# Designing a minibinder against a bacterial phosphohistidine phosphatase

This site on a bacterial phosphohistidine phosphatase mixes positively charged lysines and arginines with exposed hydrophobic side chains, many of them on loops. A binder, here 68 residues long, has to accommodate both kinds of chemistry while competing with water.

Target sequence: MKKLYIIRHAKSSWKDLALSDFDRPLNRRGKSNALFMGELLAQKGIKPDIIVSSPAKRAFETSNTIAKALDYSIQRIVYKMEIYEASVSALFDIIASVDNQDQSLFLIGHNPSLNLLLERLVPSNTIENIVTAGIVELELNISKWRDISPRTTRLVSFEYPKKHLEIYTQVA

Starting binder: SLLEKAKEAVEKMTAEEIKEVIEENAEKYGINPDDFNVDEYLTEEDLKEDFIELAEGYEGILEELASR

Here is the predicted structure of the unmutated complex.
């Protein structure tokens, strides 16, 4: 039994025109939301065996924030350029290459490829869009990552900052 | 200032008006309109804050907003 967490990077900044798209960082809201979501995962007792992330600045910052909240060593995060502007096929190849000893995978990336990945694995899902800082939890009834398929995939949950509106506002 | 006028204009805008401005400028500036989907925001004020940040990065958008 394996777990796949599909994670979209948090909200990015458009403040600095000199930056390339790759180098655009999180904005203030994105930093706050990434931290909130990392703490939510910690509260739920969810921990990755491996984090695989896009190296784009906004995904890098999201993955590092979540990792720190979970006491996951940031030096152990695996960065794959292929996730940046990925095809769905590229995402499947990355998932298939994960060590079979790793039972839980955090995959931090970008839309539209994350939306398409979810559609391929759970065609019946009601999630129209994985929002920034959104986390989709999938349960995979497989022993090898290369065997990932819709037939063995179950959608467990979809978490995102707005869903927790009352909790988020009560922290102030 | 230009920024202050733009902020005043944005305060009066609806989410639909904000979406239209973003969509009109998306291809020109490489902006992904999904980054401003109203469904992602806790409040309309949060959407407006992010929209102003976008406008600060693109003088043509800032000038249009300030002229409203």
């Amino acid at each position: 039994m394996k777990k796949l967490y599909i994670i979209r990077h948090a909200k990015s900044s458009w403040k600095d025109l000199a930056l390339s798209d790759f180098d655009r960082p999180l904005n203030r809201r994105g930093k706050s939301n990434a931290l909130f979501m990392g703490e939510l995962l910690a509260q739920k007792g969810i921990k990755p065996d491996i984090i695989v992330s896009s190296p784009a600045k906004r995904a890098f910052e999201t993955s590092n924030t979540i990792a720190k909240a979970l006491d996951y060593s940031i030096q152990r995060i695996v960065y794959k350029m292929e996730i940046y502007e990925a095809s769905v096929s590229a995402l499947f190849d990355i998932i298939a290459s994960v060590d079979n000893q790793d039972q839980s995978l955090f995959l931090i990336g970008h839309n539209p490829s994350l939306n398409l990945l979810l559609e391929r694995l759970v065609p019946s899902n009601t999630i129209e869009n994985i929002v920034t800082a959104g986390i989709v939890e999938l349960e995979l009834n497989i022993s090898k990552w290369r065997d990932i398929s819709p037939r063995t995939t179950r959608l467990v949950s979809f978490e995102y900052p707005k869903k927790h509106l009352e909790i988020y506002t009560q922290v102030a | 200032s230009l920024l202050e006028k733009a902020k005043e204009a944005v305060e009066k805008m609806t989410a639909e008006e904000i979406k239209e401005v973003i969509e009109e400028n998306a291809e020109k500036y490489g902006i992904n309109p999904d980054d401003f989907n109203v469904d992602e925001y806790l409040t309309e004020e949060d959407l407006k804050e992010d929209f102003i940040e976008l406008a600060e990065g693109y003088e043509g958008i800032l000038e249009e907003l300030a002229s409203r």

All structures and outcomes come from comparing computed models, and none is measured.

At the start, binder loop residues D35 and E40 form salt bridges with target R8. Helix 3 presents acidic side chains to target R29, while binder I31, F36, L54 and Y58 gather against target W14. Each mutant is made from and compared with the reference, the best design so far.

## 1. D39E and E53T

The predicted binding call for D39E with E53T is a loss. In the reference, D39 only grazes target K162, whereas E53 hydrogen-bonds to target S13 and rests against K15. Threonine may be too short to do the same, but the mutant cannot be placed reliably, so the cause is uncertain. Neither replacement is kept.

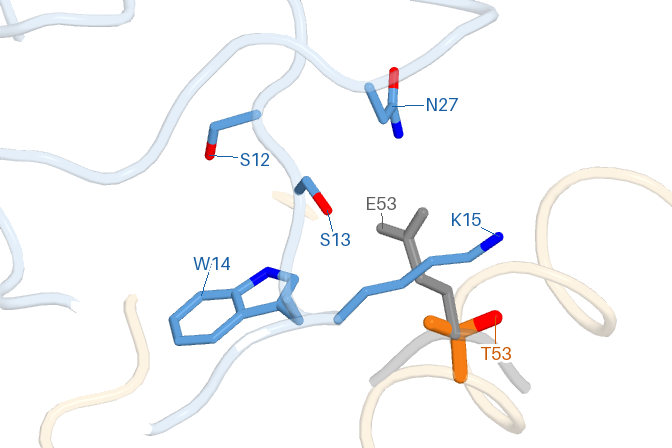
E53T near target S13, W14 and K15, with the old side chain gray, the new one orange and target residues blue. Throughout, dashed lines are the polar contacts of just the one model drawn; some don't hold up in repeat predictions, and the text doesn't count them.

## 2. D35E and E40Y

The D35E, E40Y mutant is predicted to be less able to bind. Its position on the target is uncertain. Tyrosine removes a charge that pairs with target R8 and K11, a plausible cost, though the replacements are not separated. The starting binder remains the reference.

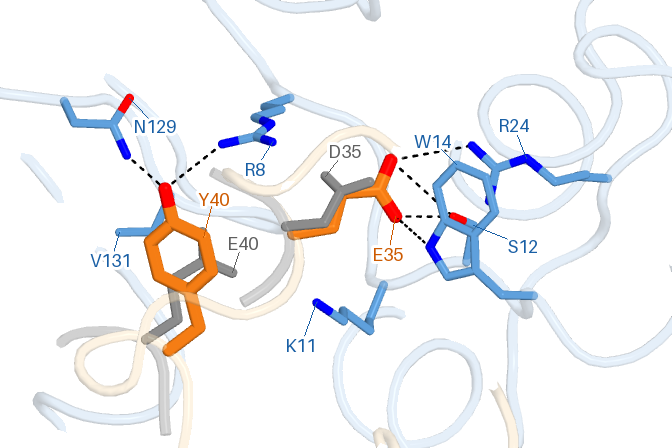
D35E and E40Y near target R8, K11 and V131.

## 3. D35E and Y58F

The modelled consequence of D35E with Y58F is greatly strengthened binding. The longer E35 trades aspartate's contacts with target R8 and K11 for a hydrogen bond to target H9 and salt bridges with target R24 and R58. Binder F58 still lies against target W14 and L17. The acid's extra reach may explain the gain, but neither replacement is tested alone. Both enter the reference.

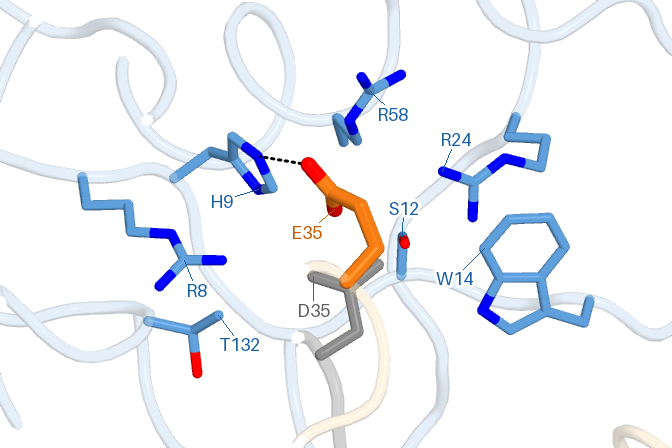
D35E among target R8, H9, R24 and R58.

## 4. N32D

The binder is altered by N32D, and its predicted grip tightens. Both side chains only brush target W14, so direct contacts do not explain this. Added negative charge may suit the positive site at a distance. N32D is carried forward.

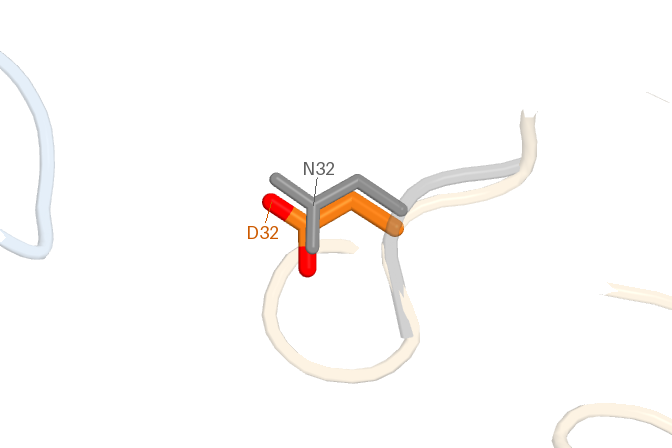
N32D, with no target residue close enough to draw.

## 5. F36Y, V38E and G57A

For F36Y, V38E and G57A, the computed call is a gain. Three positions with little or no contact become engaged: Y36 hydrogen-bonds to target K11 and W14, E38 makes a backbone hydrogen bond with target K162, and the A57 methyl meets target L17. Binder D32 also gains a salt bridge with target R8, while E35 loses its bond to target H9. The credit cannot be divided, and all three join the reference.

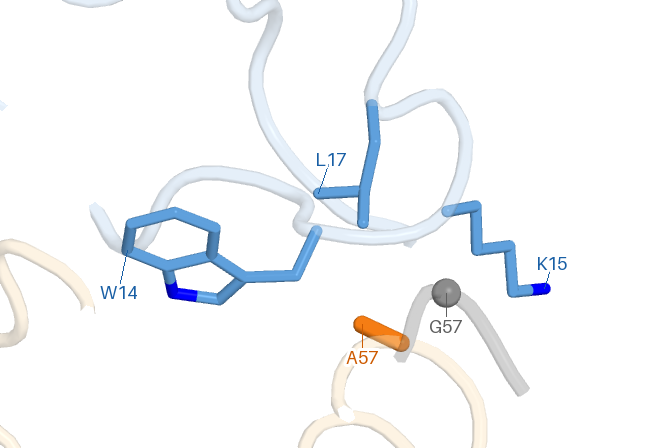
G57A beside target W14, K15 and L17.

## 6. Y41G

Y41G is expected to leave the binder far less able to bind. Tyrosine lies against target R29 and makes a backbone hydrogen bond with target K162; glycine keeps neither contact. Binder E38, D39 and E40 also lose contacts, suggesting that the tyrosine helps organize the loop. Y41 stays.

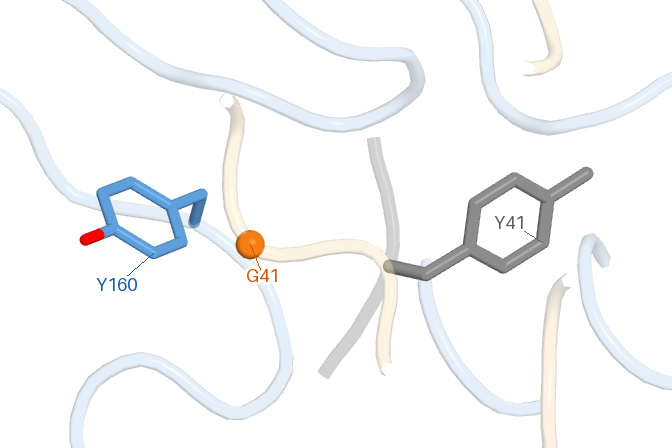
Y41G near target Y160, with the old binder laid onto the new pose.

## 7. G30I and L54Y

The predicted consequence of G30I with L54Y is much weaker binding. Position 30 still skims target W14, and position 54 still packs against it, so these contacts explain little. The added bulk may disturb the binder loop, where Y36 loses its hold on target K11. The reference is unchanged.

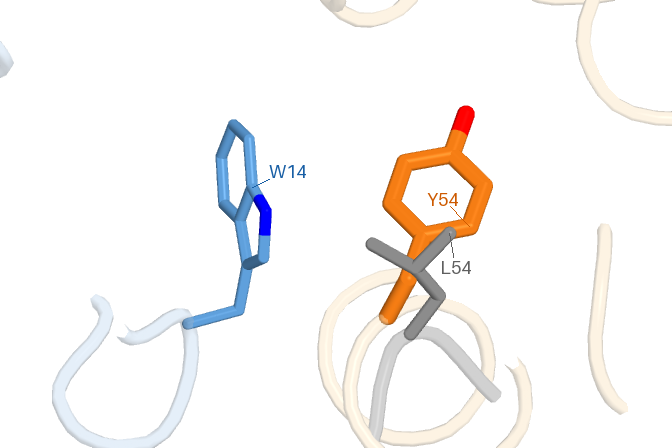
L54Y beside target W14.

## 8. D34S, D39S and A57S

With D34S, D39S and A57S, the binder's modelled grip loosens. S34 gives up a salt bridge with target R8 and packing against target N129, while S39 scarcely reaches target V131. S57 keeps contact with target L17 and adds a hydrogen bond to the target backbone at W14, so a new bond need not mean a net gain. None is retained.

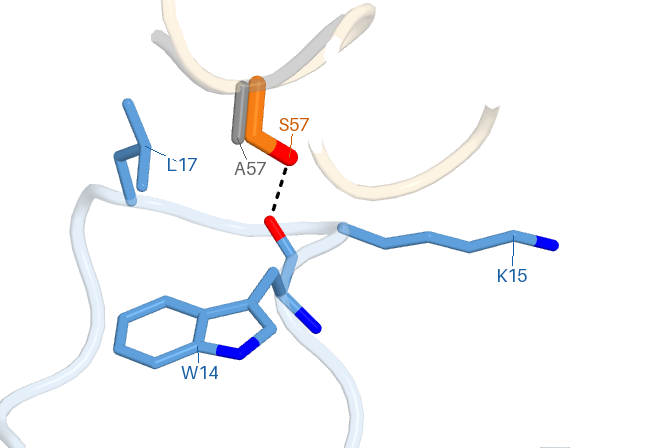
A57S beside target W14, K15 and L17.

## 9. Y29H, D34Y and E49R

The predicted call for Y29H, D34Y and E49R is essentially no change. Binder H29, like the tyrosine, hardly meets target W14. Y34 keeps contact with target N129 but loses the bridge to target R8, and R49 puts a like charge near target R28. These positions appear tolerant, although opposing effects could cancel. The reference stands.

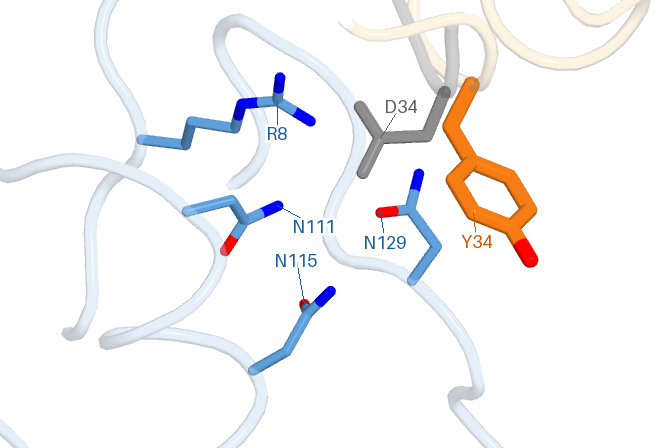
D34Y near target R8, N111, N115 and N129.

## 10. E40N, D46E and A57Q

The E40N, D46E, A57Q mutant is expected to bind far less well. The shorter, neutral N40 keeps a hydrogen bond to the backbone of target T132, but loses the other bond to that residue and the packing against target V131 and T132. E46 still meets target R29, and Q57 touches target W14 and L17. Position 40 is a plausible but unproven cause. All three are dropped.

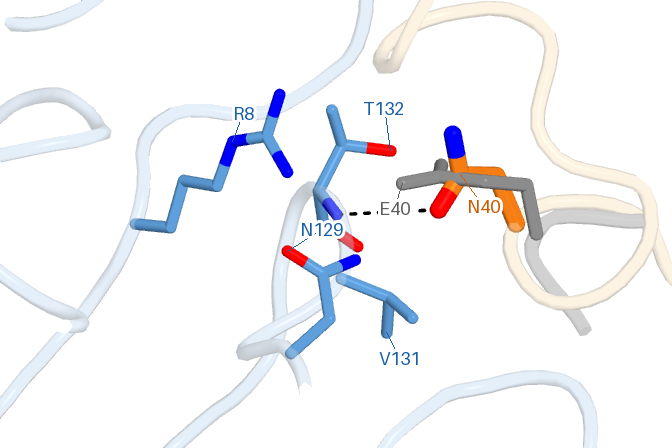
E40N near target R8, V131 and T132.

## 11. Y29N and A57L

The computed consequence of Y29N with A57L is sharply weakened binding. Binder position 29 remains peripheral, while L57 leans on target W14 in place of L17. Binder D34 and E35 both lose their bridges with target R8. Leucine may shift the binder, or the lost tyrosine may matter to its fold. Neither replacement is kept.

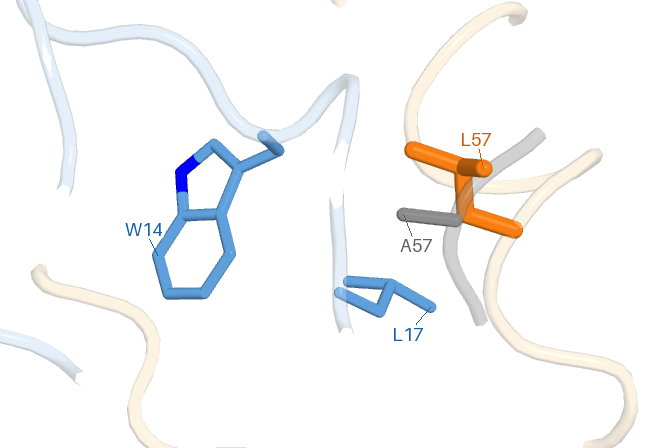
A57L beside target W14 and L17.

## 12. Y36F and Y41D

The binder takes Y36F and Y41D, and its predicted grip loosens greatly. No dependable bound arrangement emerges, so the new contacts are unknown. Phenylalanine lacks the hydroxyl available for bonding to target K11 and W14, and aspartate removes the ring beside target R29. The result fits mutant 6, though either replacement could contribute. Both tyrosines stay.

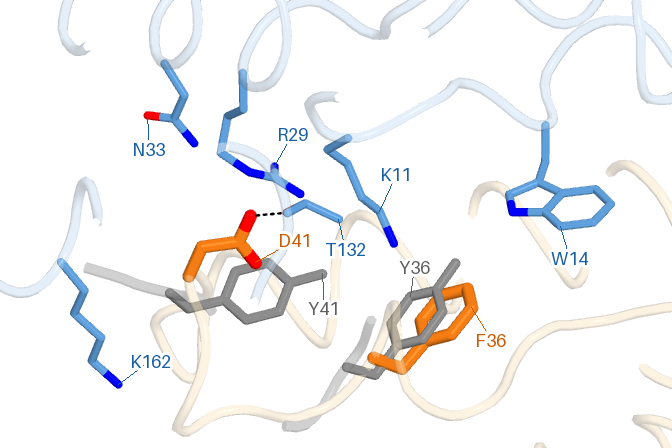
Y36F and Y41D near target K11, W14, R29 and K162.

## 13. D50N and F58M

The modelled call for D50N with F58M is a large loss. N50 preserves the hydrogen bond to target N27 but, being neutral, loses the salt bridge with target R29. Binder M58 still contacts target W14 and L17. Either the missing charge or the missing aromatic ring could be responsible. The reference holds.

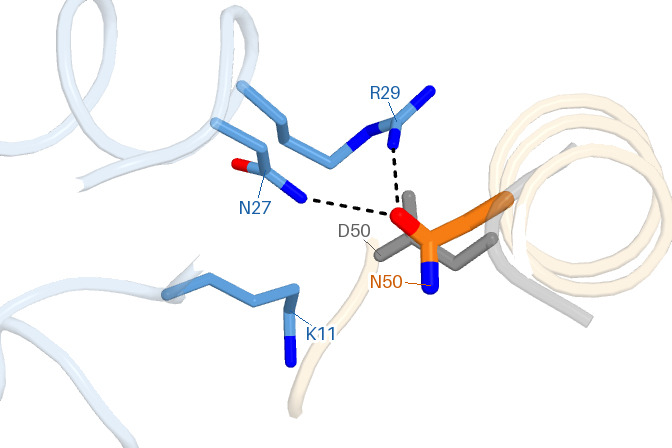
D50N near target K11, N27 and R29.

## 14. E40D

E40D is predicted to leave the binder much less able to bind. Aspartate still touches target V131 and gains a salt bridge with target K11, but no longer packs against or hydrogen-bonds to target T132. Because the charge is unchanged, glutamate's extra methylene appears to supply necessary reach. E40 is retained.

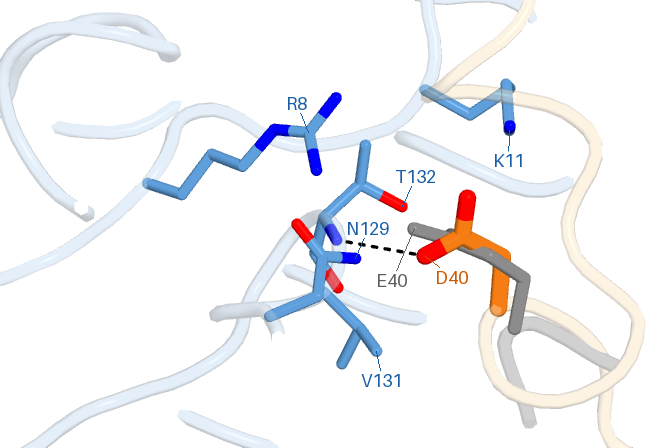
E40D near target K11, V131 and T132.

## 15. D34S and D39P

The expected consequence of D34S with D39P is roughly preserved binding. Contacts from these positions to target R8, N129 and V131 fade, suggesting that they are dispensable here. Since mutant 8 also carries D34S, its loss more likely involves D39S or A57S. The reference is unchanged.

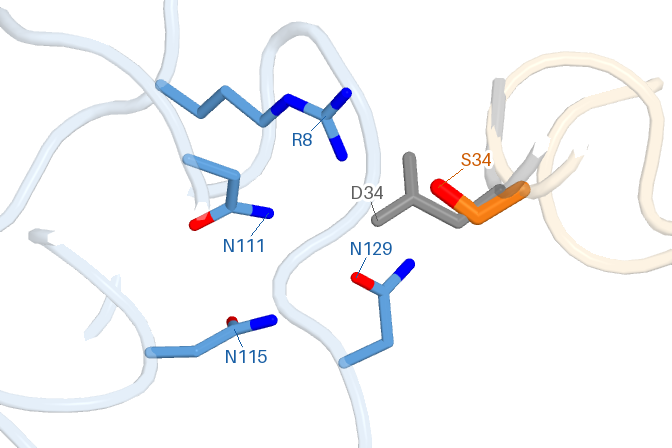
D34S near target R8 and N129.

## 16. E35Q and L54Y

After E35Q and L54Y, the binder's computed grip is far looser. Q35 keeps contact with target T132, but exchanges salt bridges with target R8 and K11 for a backbone hydrogen bond with K11. Y54 loses steady contact with target W14. L54Y also appears in mutant 7, so the lost charge cannot take all the blame. Neither replacement is adopted.

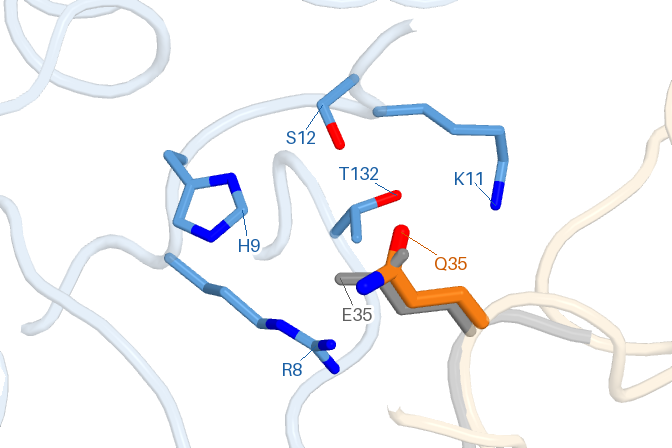
E35Q among target R8, H9, K11 and T132.

## The resulting design and what the target favors

The best design is mutant 5, which carries N32D, D35E, F36Y, V38E, G57A and Y58F. It is predicted to bind far better than the start, with a confidently modelled interface.

Final binder: SLLEKAKEAVEKMTAEEIKEVIEENAEKYGIDPDEYNEDEYLTEEDLKEDFIELAEAFEGILEELASR

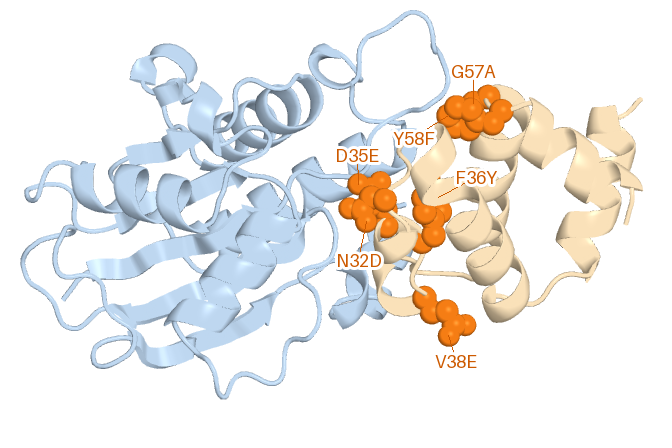
The final complex, with the target pale blue, the binder pale orange and side chains that differ from the start as orange spheres.

The predictions favor an acidic binder loop that also carries tyrosines. Single replacements give the clearest evidence: aspartate at 32, glutamate at 40 to reach target T132, and tyrosine rather than glycine at 41, against target R29. Combined replacements support E35 beside target R8 and K11, and Y36 bonding to target K11 and W14. Binder positions 34, 39 and 49 appear more forgiving.

Along helix 3 and just beyond it, the models favor a charged D50 facing target R29, with L54, a small A57 and an aromatic F58 covering the target's W14 and L17 patch, though these preferences also rest on combined replacements. They argue against shortening E40, removing the Y41 ring, neutralizing E35 or D50, and adding bulk at 54 or 57.